The binder covers a mixed surface on a DUF4325 domain-containing protein from Streptococcus. Two loops offer lysines and small hydroxyl side chains, and beside them a largely nonpolar patch extends onto a helix.

Target sequence: MEIVNVKEVIGSKLATSSDKGLLLYKILVEKVSNKEPVTVDFSDIKTVIPSFTNKAFGKLFDVINLTEYKDLIRYNEDINELFMDCINYSIENSTTKREQYKAEMNKMYQEIEEQNA

Starting binder, a 94-residue minibinder: SARKEWLKRGFLLQLLEIMEVADDGDPDISDEELRQFFSDLRDWGHDEGILTSDDPNIIAVELESGSSLSAPIDDLLNPEKRAEIKAKVRRMLQ

Backbone model:
Amino acid sequence: MEIVNVKEVIGSKLATSSDKGLLLYKILVEKVSNKEPVTVDFSDIKTVIPSFTNKAFGKLFDVINLTEYKDLIRYNEDINELFMDCINYSIENSTTKREQYKAEMNKMYQEIEEQNA
Amino acid sequence: SARKEWLKRGFLLQLLEIMEVADDGDPDISDEELRQFFSDLRDWGHDEGILTSDDPNIIAVELESGSSLSAPIDDLLNPEKRAEIKAKVRRMLQ
Repeated sequence: MEIVNVKEVIGSKLATSSDKGLLLYKILVEKVSNKEPVTVDFSDIKTVIPSFTNKAFGKLFDVINLTEYKDLIRYNEDINELFMDCINYSIENSTTKREQYKAEMNKMYQEIEEQNA
Repeated sequence: SARKEWLKRGFLLQLLEIMEVADDGDPDISDEELRQFFSDLRDWGHDEGILTSDDPNIIAVELESGSSLSAPIDDLLNPEKRAEIKAKVRRMLQ
């Protein structure tokens, strides 16, 4: 299983822009097109926003489906749950539209409100 | 709409996260990099249609409750003003 370190790929601790997202996308699209499993390592990343995850992960659905994504893309096991929320938001936007998008937003907000209660 | 209200709340949580990164004071992250992070988040919010200002230097959001934020990015880079904005955003999310 190849490991792709996000900080090394984008040259920054901050995964925040579409341009940085495209840098990671270019590596990931080659791996998934060749059916090569990869672990995406966010250990050196301090923050993630949807502009990045839309391009890095959401765009992969131009060439693969969700089953293939789940078979090929892994993350570091201690990934920050807010980063996973951003990634899942981008995946849901690319793969499903109305009800799952709404449900994912509810889940994210409920978790945050429970933490702030 | 309900979708936009949920996006506004997600935006505010992301804004809090970037402000926490700014407060950590990591020497590998310059003030110019931090400014770009706030600008990138602002641009995403503008593209989603959830901001109340078109000024690229201002983050402005209004919730359905009527509570609102209008913060210049320069204020988000100022530690004292950032602390006030963090407290306000936390109150908005309650």

On the target, the loops carry Lys13, Leu14, Thr16, Ser17 and the stretch from Lys46 to Ile49, while Pro50, Leu82, Cys86 and Tyr89 lie in helices. The binder meets them with its first two helices and the connecting loop. Nothing here is measured, as the structures are computed and every binding outcome is inferred from them. All mutations are in the binder, and each variant is compared with the template, the best design so far.

## Position 13 in the first helix

Leu13 to Met leaves predicted affinity about the same. Leucine rests against target Ile112, whereas methionine only grazes target Leu82, which suggests that the Ile112 contact matters little. The starting design remains the template.

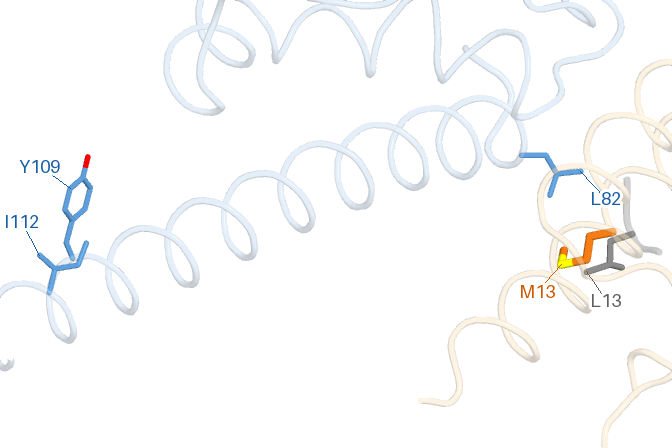
Leu13 to Met, with the old side chain in gray, the new one in orange and target Leu82, Tyr109 and Ile112 in blue. Throughout, dashed lines are the polar contacts of just the one model drawn; only those that persist from model to model count as bonds in the text.

## Position 40 in the second helix

Asp40 to Pro is predicted to be very harmful. The aspartate hydrogen-bonds to target Thr16 and lies against both Thr16 and Ser17. With proline, the binder cannot be placed reliably. Proline lacks a polar side chain and tends to distort helices, and either could explain the loss. Asp40 stays.

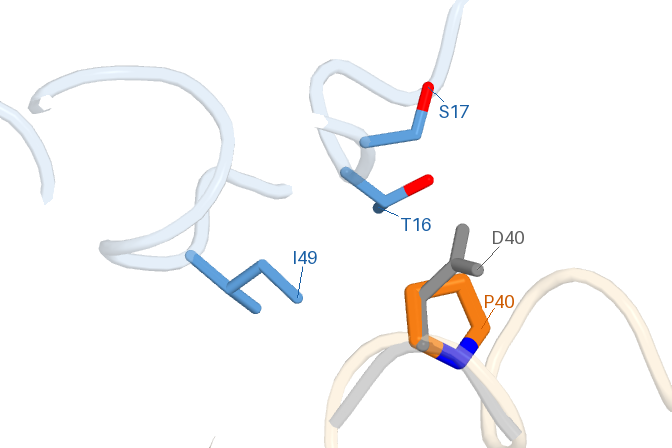
Asp40 to Pro, overlaid on the template's pose, near target Thr16, Ser17 and Ile49.

## Position 9 in the first helix

With Arg9 to Tyr, the modelled interaction is about as strong as before. Arginine leans on target Tyr109, while tyrosine finds no lasting partner and the binder shifts. The old contact appears dispensable, and the template is unchanged.

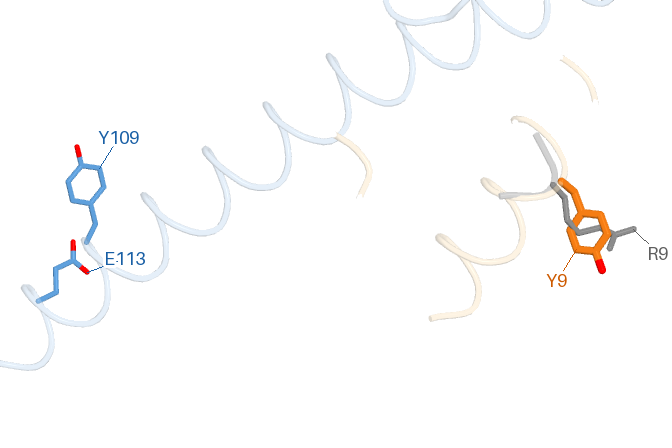
Arg9 to Tyr, with target Tyr109 and Glu113.

## Another side chain at position 40

The Asp40 to Leu variant is expected to be a weaker binder and is dropped. It has no well-defined placement on the target. Leucine suits a helix but cannot replace the hydrogen bond to target Thr16, so taken with the proline result, this suggests that the polar contact itself matters.

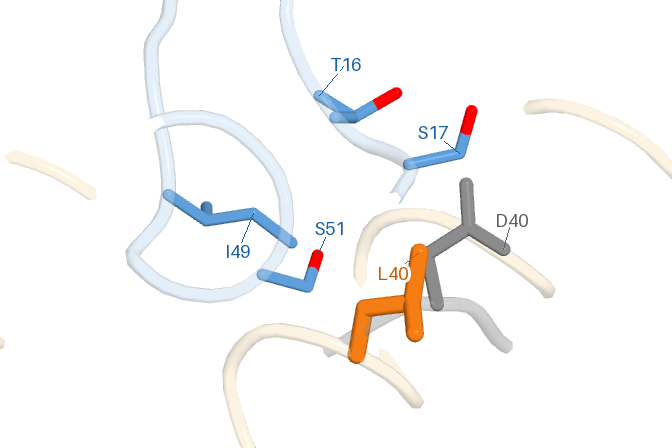
Asp40 to Leu beside target Thr16, Ser17, Ile49 and Ser51.

## Position 26 in the connecting loop

Asp26 to Val decreases predicted affinity. The aspartate forms salt bridges with target Lys13 and Lys46, and the variant's binding arrangement is uncertain. A nonpolar side chain probably leaves these lysines short of a countercharge, so the template keeps Asp26.

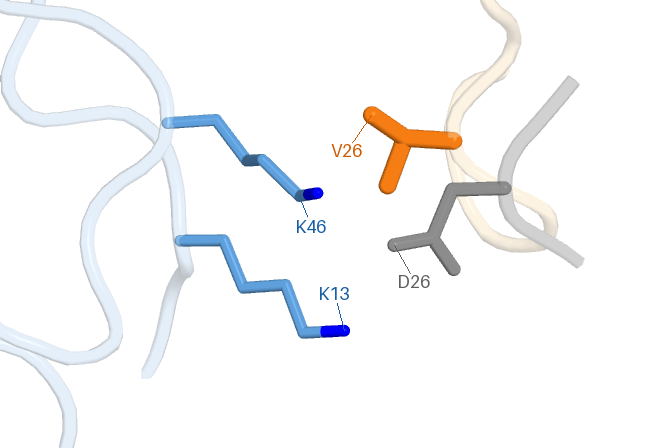
Asp26 to Val, with target Lys13 and Lys46.

## Position 63 in the first strand

Leu63 to Met is predicted to be harmless, though it brings no gain and is not adopted. Neither side chain keeps in contact with the target, so the exchange of similar nonpolar residues has no direct role at the interface.

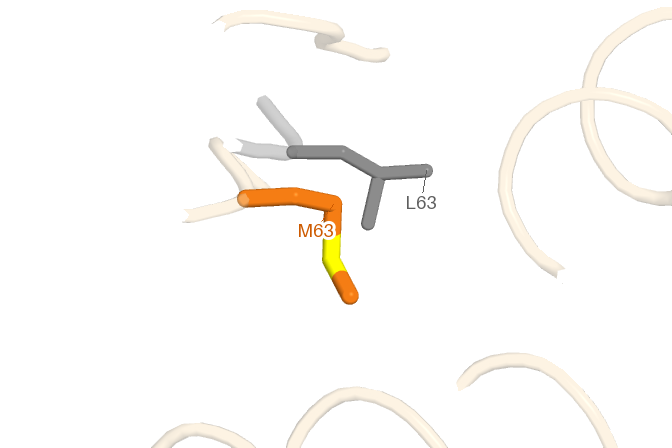
Leu63 to Met, with no target residue near enough to show.

## Positions 21 and 93

Val21 to Ile together with Leu93 to Val makes little difference to predicted binding. In the first helix, position 21 trades target Lys46 for neighbouring Thr47 as the binder moves. In the fourth helix, position 93 loses a glancing contact with target Glu113. Neither mutation is carried forward.

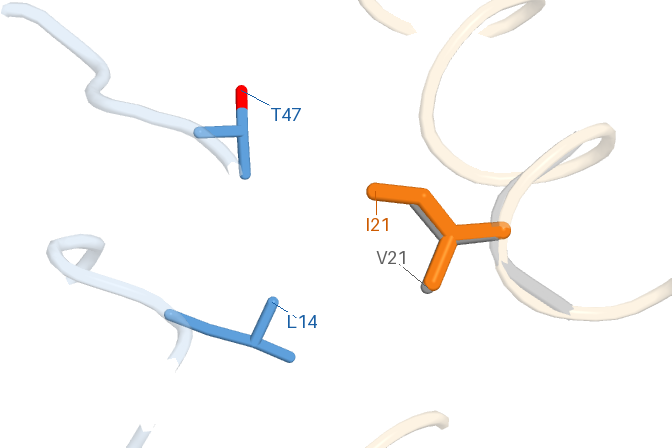
Val21 to Ile near target Leu14 and Thr47, with the old binder overlaid on the new pose.

## Position 48 in the second helix

After Glu48 to Met, the binder is predicted to bind more weakly. Glutamate only brushes target Tyr89, and the variant cannot be positioned with confidence. So light a contact does not explain the loss. Glu48 is retained.

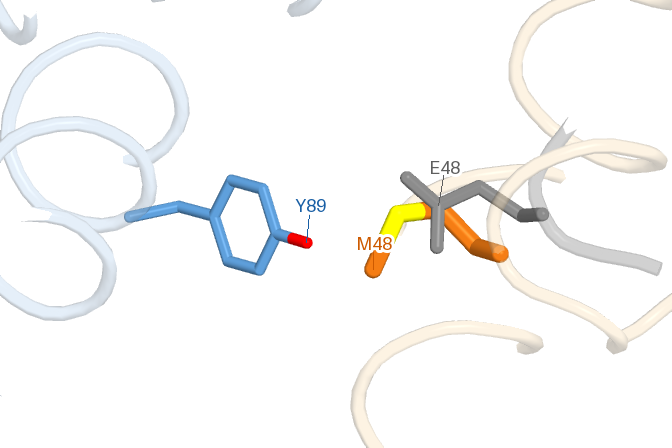
Glu48 to Met beside target Tyr89.

## Positions 17 and 24

With Glu17 to Asn and Asp24 to Glu, both in the first helix, predicted affinity increases. Binder Glu17 only skims target Lys46, Thr47 and Leu82, whereas asparagine hydrogen-bonds to Thr47 and sits against Leu82. At position 24, a faint contact with target Lys46 becomes a salt bridge, plausibly because glutamate reaches one carbon farther.

The binder also shifts, and neither mutation can be credited alone. This variant becomes the template.

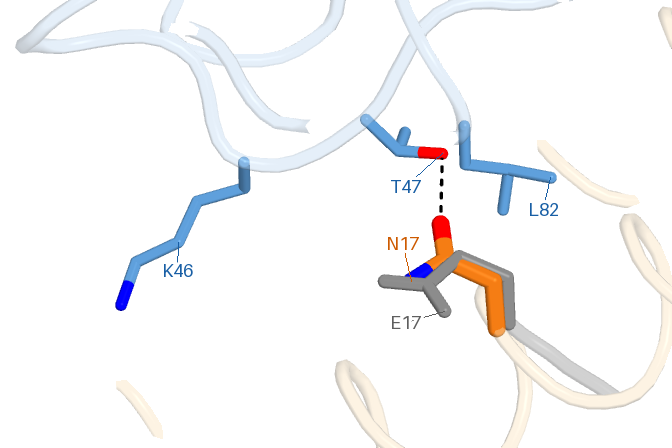
Glu17 to Asn, with target Lys46, Thr47 and Leu82.

## Another side chain at position 48

Glu48 to Lys makes the modelled interaction much weaker. In the current template, glutamate hydrogen-bonds to target Tyr89, while the lysine variant has no dependable pose. Neither lysine nor methionine can accept a hydrogen bond as a carboxylate does, and the reversed charge may add to the cost. Glu48 stays.

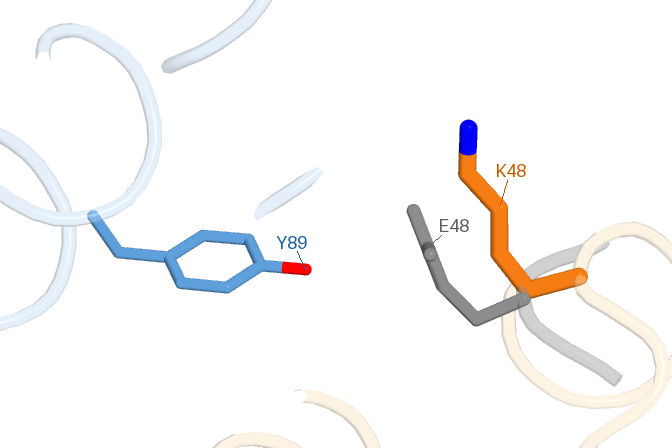
Glu48 to Lys beside target Tyr89.

## Position 37 in the second helix

Phe37 to Trp is expected to give a far weaker binder and is set aside. Phenylalanine already lies against target Leu14, Thr16 and Thr47. The variant yields no trustworthy complex, perhaps because the larger ring cannot fit against these loops.

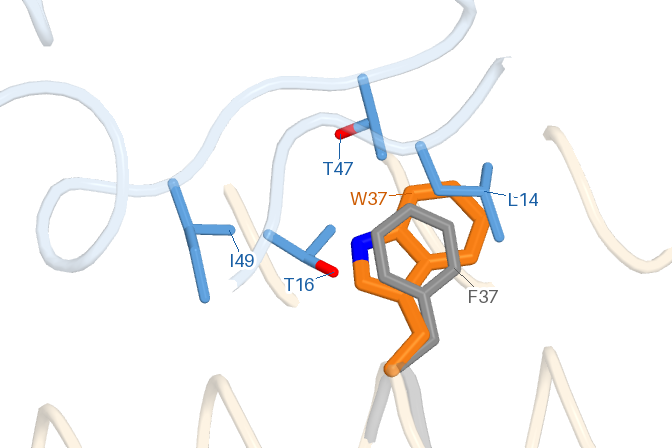
Phe37 to Trp, overlaid on the template's pose, among target Leu14, Thr16, Thr47 and Ile49.

## Positions 21 and 24

Combining Val21 to Tyr with Glu24 to Gln sharply decreases predicted affinity. Tyrosine keeps the contact with target Lys46 and adds Leu14, but neutral glutamine gives up the salt bridge to Lys46. As the pose shifts, binder Asp26 also loses its bridge to that lysine, binder Asn17 leaves target Leu82, and binder Arg3 loses a hydrogen bond to target Asn93. Added bulk, lost charge or both may be responsible, and neither mutation is kept.

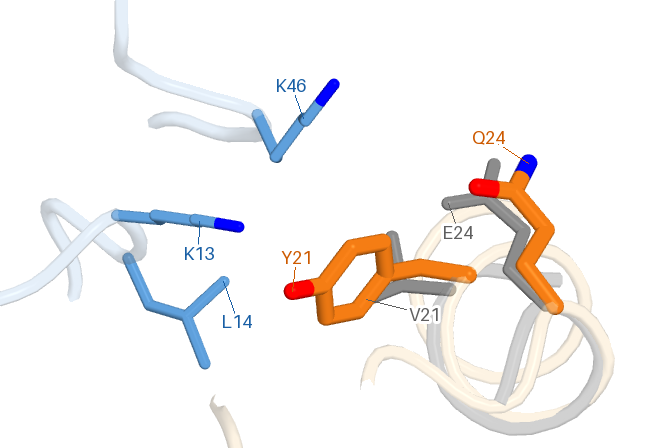
Val21 to Tyr and Glu24 to Gln near target Lys13, Leu14 and Lys46, with the old binder overlaid on the new pose.

## Positions 24 and 28

Glu24 to Arg with Asp28 to Tyr is predicted to be very harmful. In the template, Glu24 pairs with target Lys46, and Asp28 in the loop pairs with target Lys13. The variant's placement is unresolved, but removing both acids and adding a positive charge probably suits these lysines poorly. The template keeps both acids.

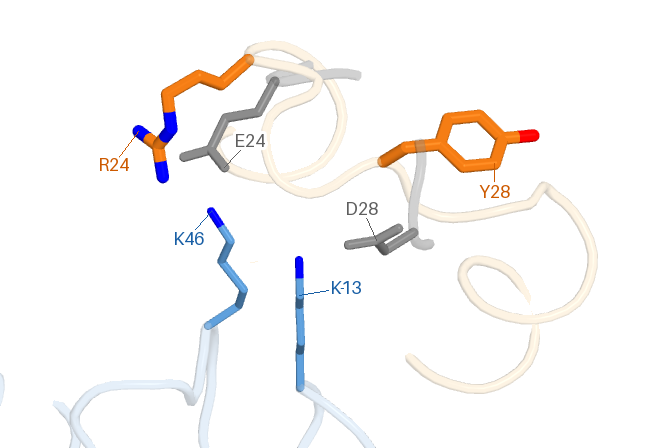
Glu24 to Arg and Asp28 to Tyr, overlaid on the template's pose, with target Lys13 and Lys46.

## Position 33 in the second helix

With Glu33 to Val, the modelled interaction gets weaker. Glutamate lies along target Leu14, which the shorter valine scarcely reaches. Packing is also lost between binder Asp28 and target Lys13, and between binder Asp40 and target Thr16. The longer side chain may help seat this region on the target loop, and it is retained.

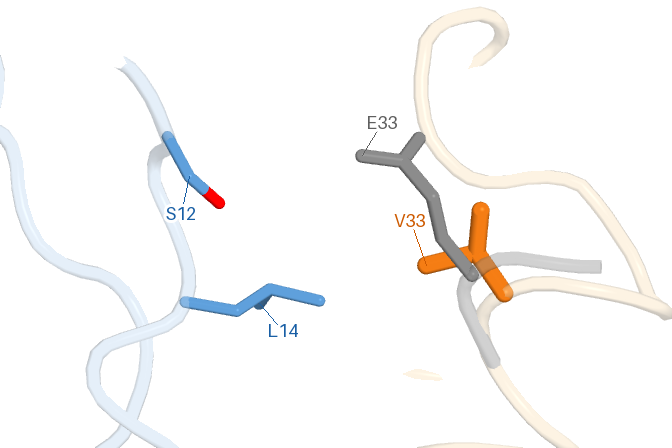
Glu33 to Val near target Ser12 and Leu14.

## Position 14 in the first helix

Gln14 to Tyr is predicted to be helpful. Glutamine hydrogen-bonds to the backbone of target Val48 and touches Leu82. Tyrosine gives up that bond and spreads across target Ile49, Pro50, Leu82 and Cys86. Covering this nonpolar patch with a ring seems to outweigh both the lost bond and the loss of binder Asp28's packing against target Lys13. Tyr14 joins the template.

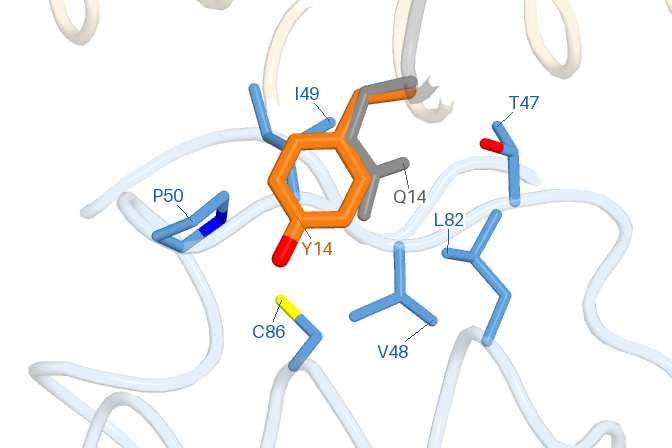
Gln14 to Tyr among target Thr47, Val48, Ile49, Pro50, Leu82 and Cys86.

## Another side chain at position 37

The Phe37 to Ala variant is predicted to bind much more tightly. Phenylalanine touches target Leu14 and Thr16 in this template, and alanine keeps only Thr16. However, binder Asn17 and Ile18 now settle against target Thr47.

A likely reading, consistent with the tryptophan result, is that a large ring here holds the first helix away from the target. A side chain can make contacts and still be in the way. Ala37 is carried forward.

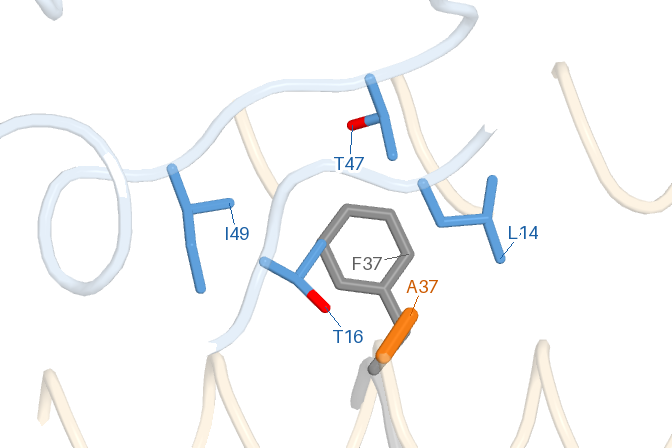
Phe37 to Ala, with target Leu14, Thr16, Thr47 and Ile49.

## Positions 3 and 14

Arg3 to Trp plus Tyr14 to Phe leaves predicted affinity essentially unchanged. Early in the first helix, arginine grazes target Tyr89 and Asn93, while tryptophan rests on Tyr89 and Tyr101. Phenylalanine at position 14 covers the same patch as tyrosine, suggesting that the ring matters more than the hydroxyl, although the two mutations could offset each other. The template stands.

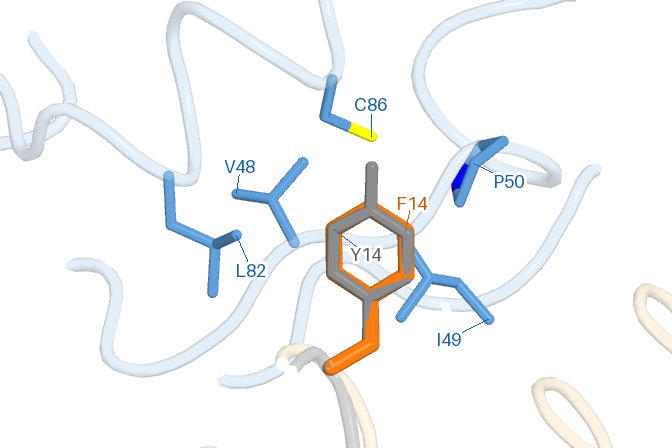
Tyr14 to Phe near target Val48, Ile49, Pro50, Leu82 and Cys86, with the old binder overlaid on the new pose.

## Another side chain at position 13

Leu13 to Val is predicted to be harmless but no improvement. Valine makes firmer contact with target Leu82, while binder Asn17 loses its packing against target Thr47. These changes may cancel, and Leu13 stays.

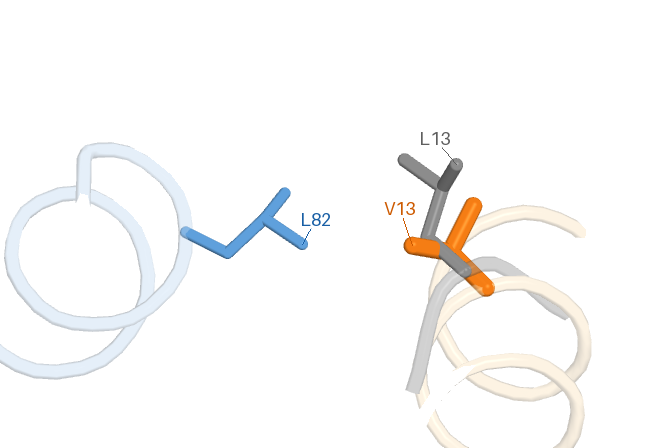
Leu13 to Val beside target Leu82.

## Positions 37 and 44

Ala37 to Asn with Trp44 to Met, both in the second helix, is expected to give a weaker binder. Asn37 touches target Leu14 and Thr16 and hydrogen-bonds to Thr47, while binder Asn17 loses its bond and packing with that threonine. Met44 keeps tryptophan's contact with target Pro50 but not with Tyr89.

Elsewhere, binder Val21 gains target Thr47 and binder Glu48 bonds to target Tyr89, but binder Asp40 leaves target Ser17. Competition for Thr47 or reduced aromatic packing could explain the result. Neither mutation is kept.

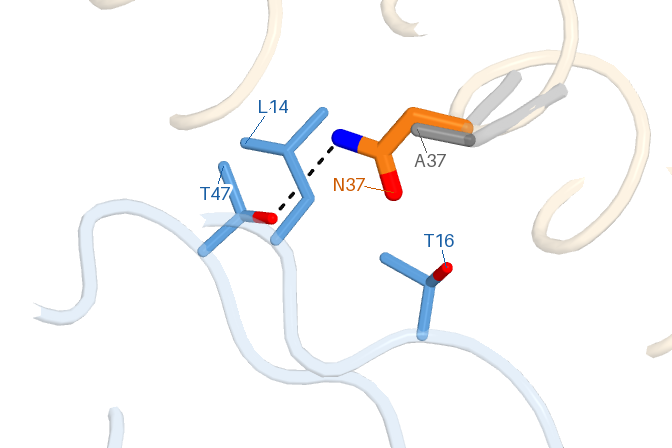
Ala37 to Asn, with target Leu14, Thr16 and Thr47.

## The best design and what the target favors

The best design carries Gln14 to Tyr, Glu17 to Asn, Asp24 to Glu and Phe37 to Ala. It is predicted to bind much more tightly than the start, and its interface is modelled with confidence.

Final sequence: SARKEWLKRGFLLYLLNIMEVADEGDPDISDEELRQAFSDLRDWGHDEGILTSDDPNIIAVELESGSSLSAPIDDLLNPEKRAEIKAKVRRMLQ

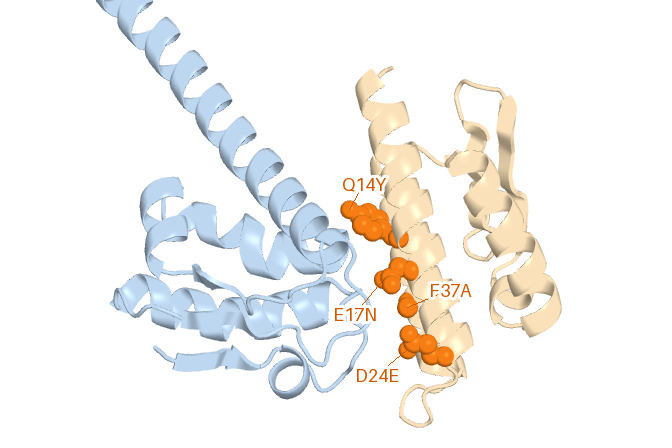
The final complex, with the target in pale blue, the binder in pale orange and side chains that differ from the start as orange spheres.

The predictions favor an aromatic ring at binder position 14, over target Ile49, Pro50, Leu82 and Cys86. Binder Leu7, Leu41 and Trp44 extend this nonpolar cover from target Ile49 to Tyr89. They also favor acids at binder positions 24, 26 and 28, facing target Lys46 and Lys13, with binder Val21 and Ile29 packed alongside. Binder Asn17 and Asp40 supply hydrogen bonds to target Thr47 and Thr16, and a small residue at position 37 appears to let binder Asn17 and Ile18 close in on Thr47. Glutamate is preferred over the alternatives tried at positions 33 and 48.

The same predictions argue against a bulky ring at position 37, against replacing Asp40 with a nonpolar residue, and against removing or reversing the negative charge opposite the target's lysines. The mutations tried at binder positions 9, 13 and 63 make little predicted difference.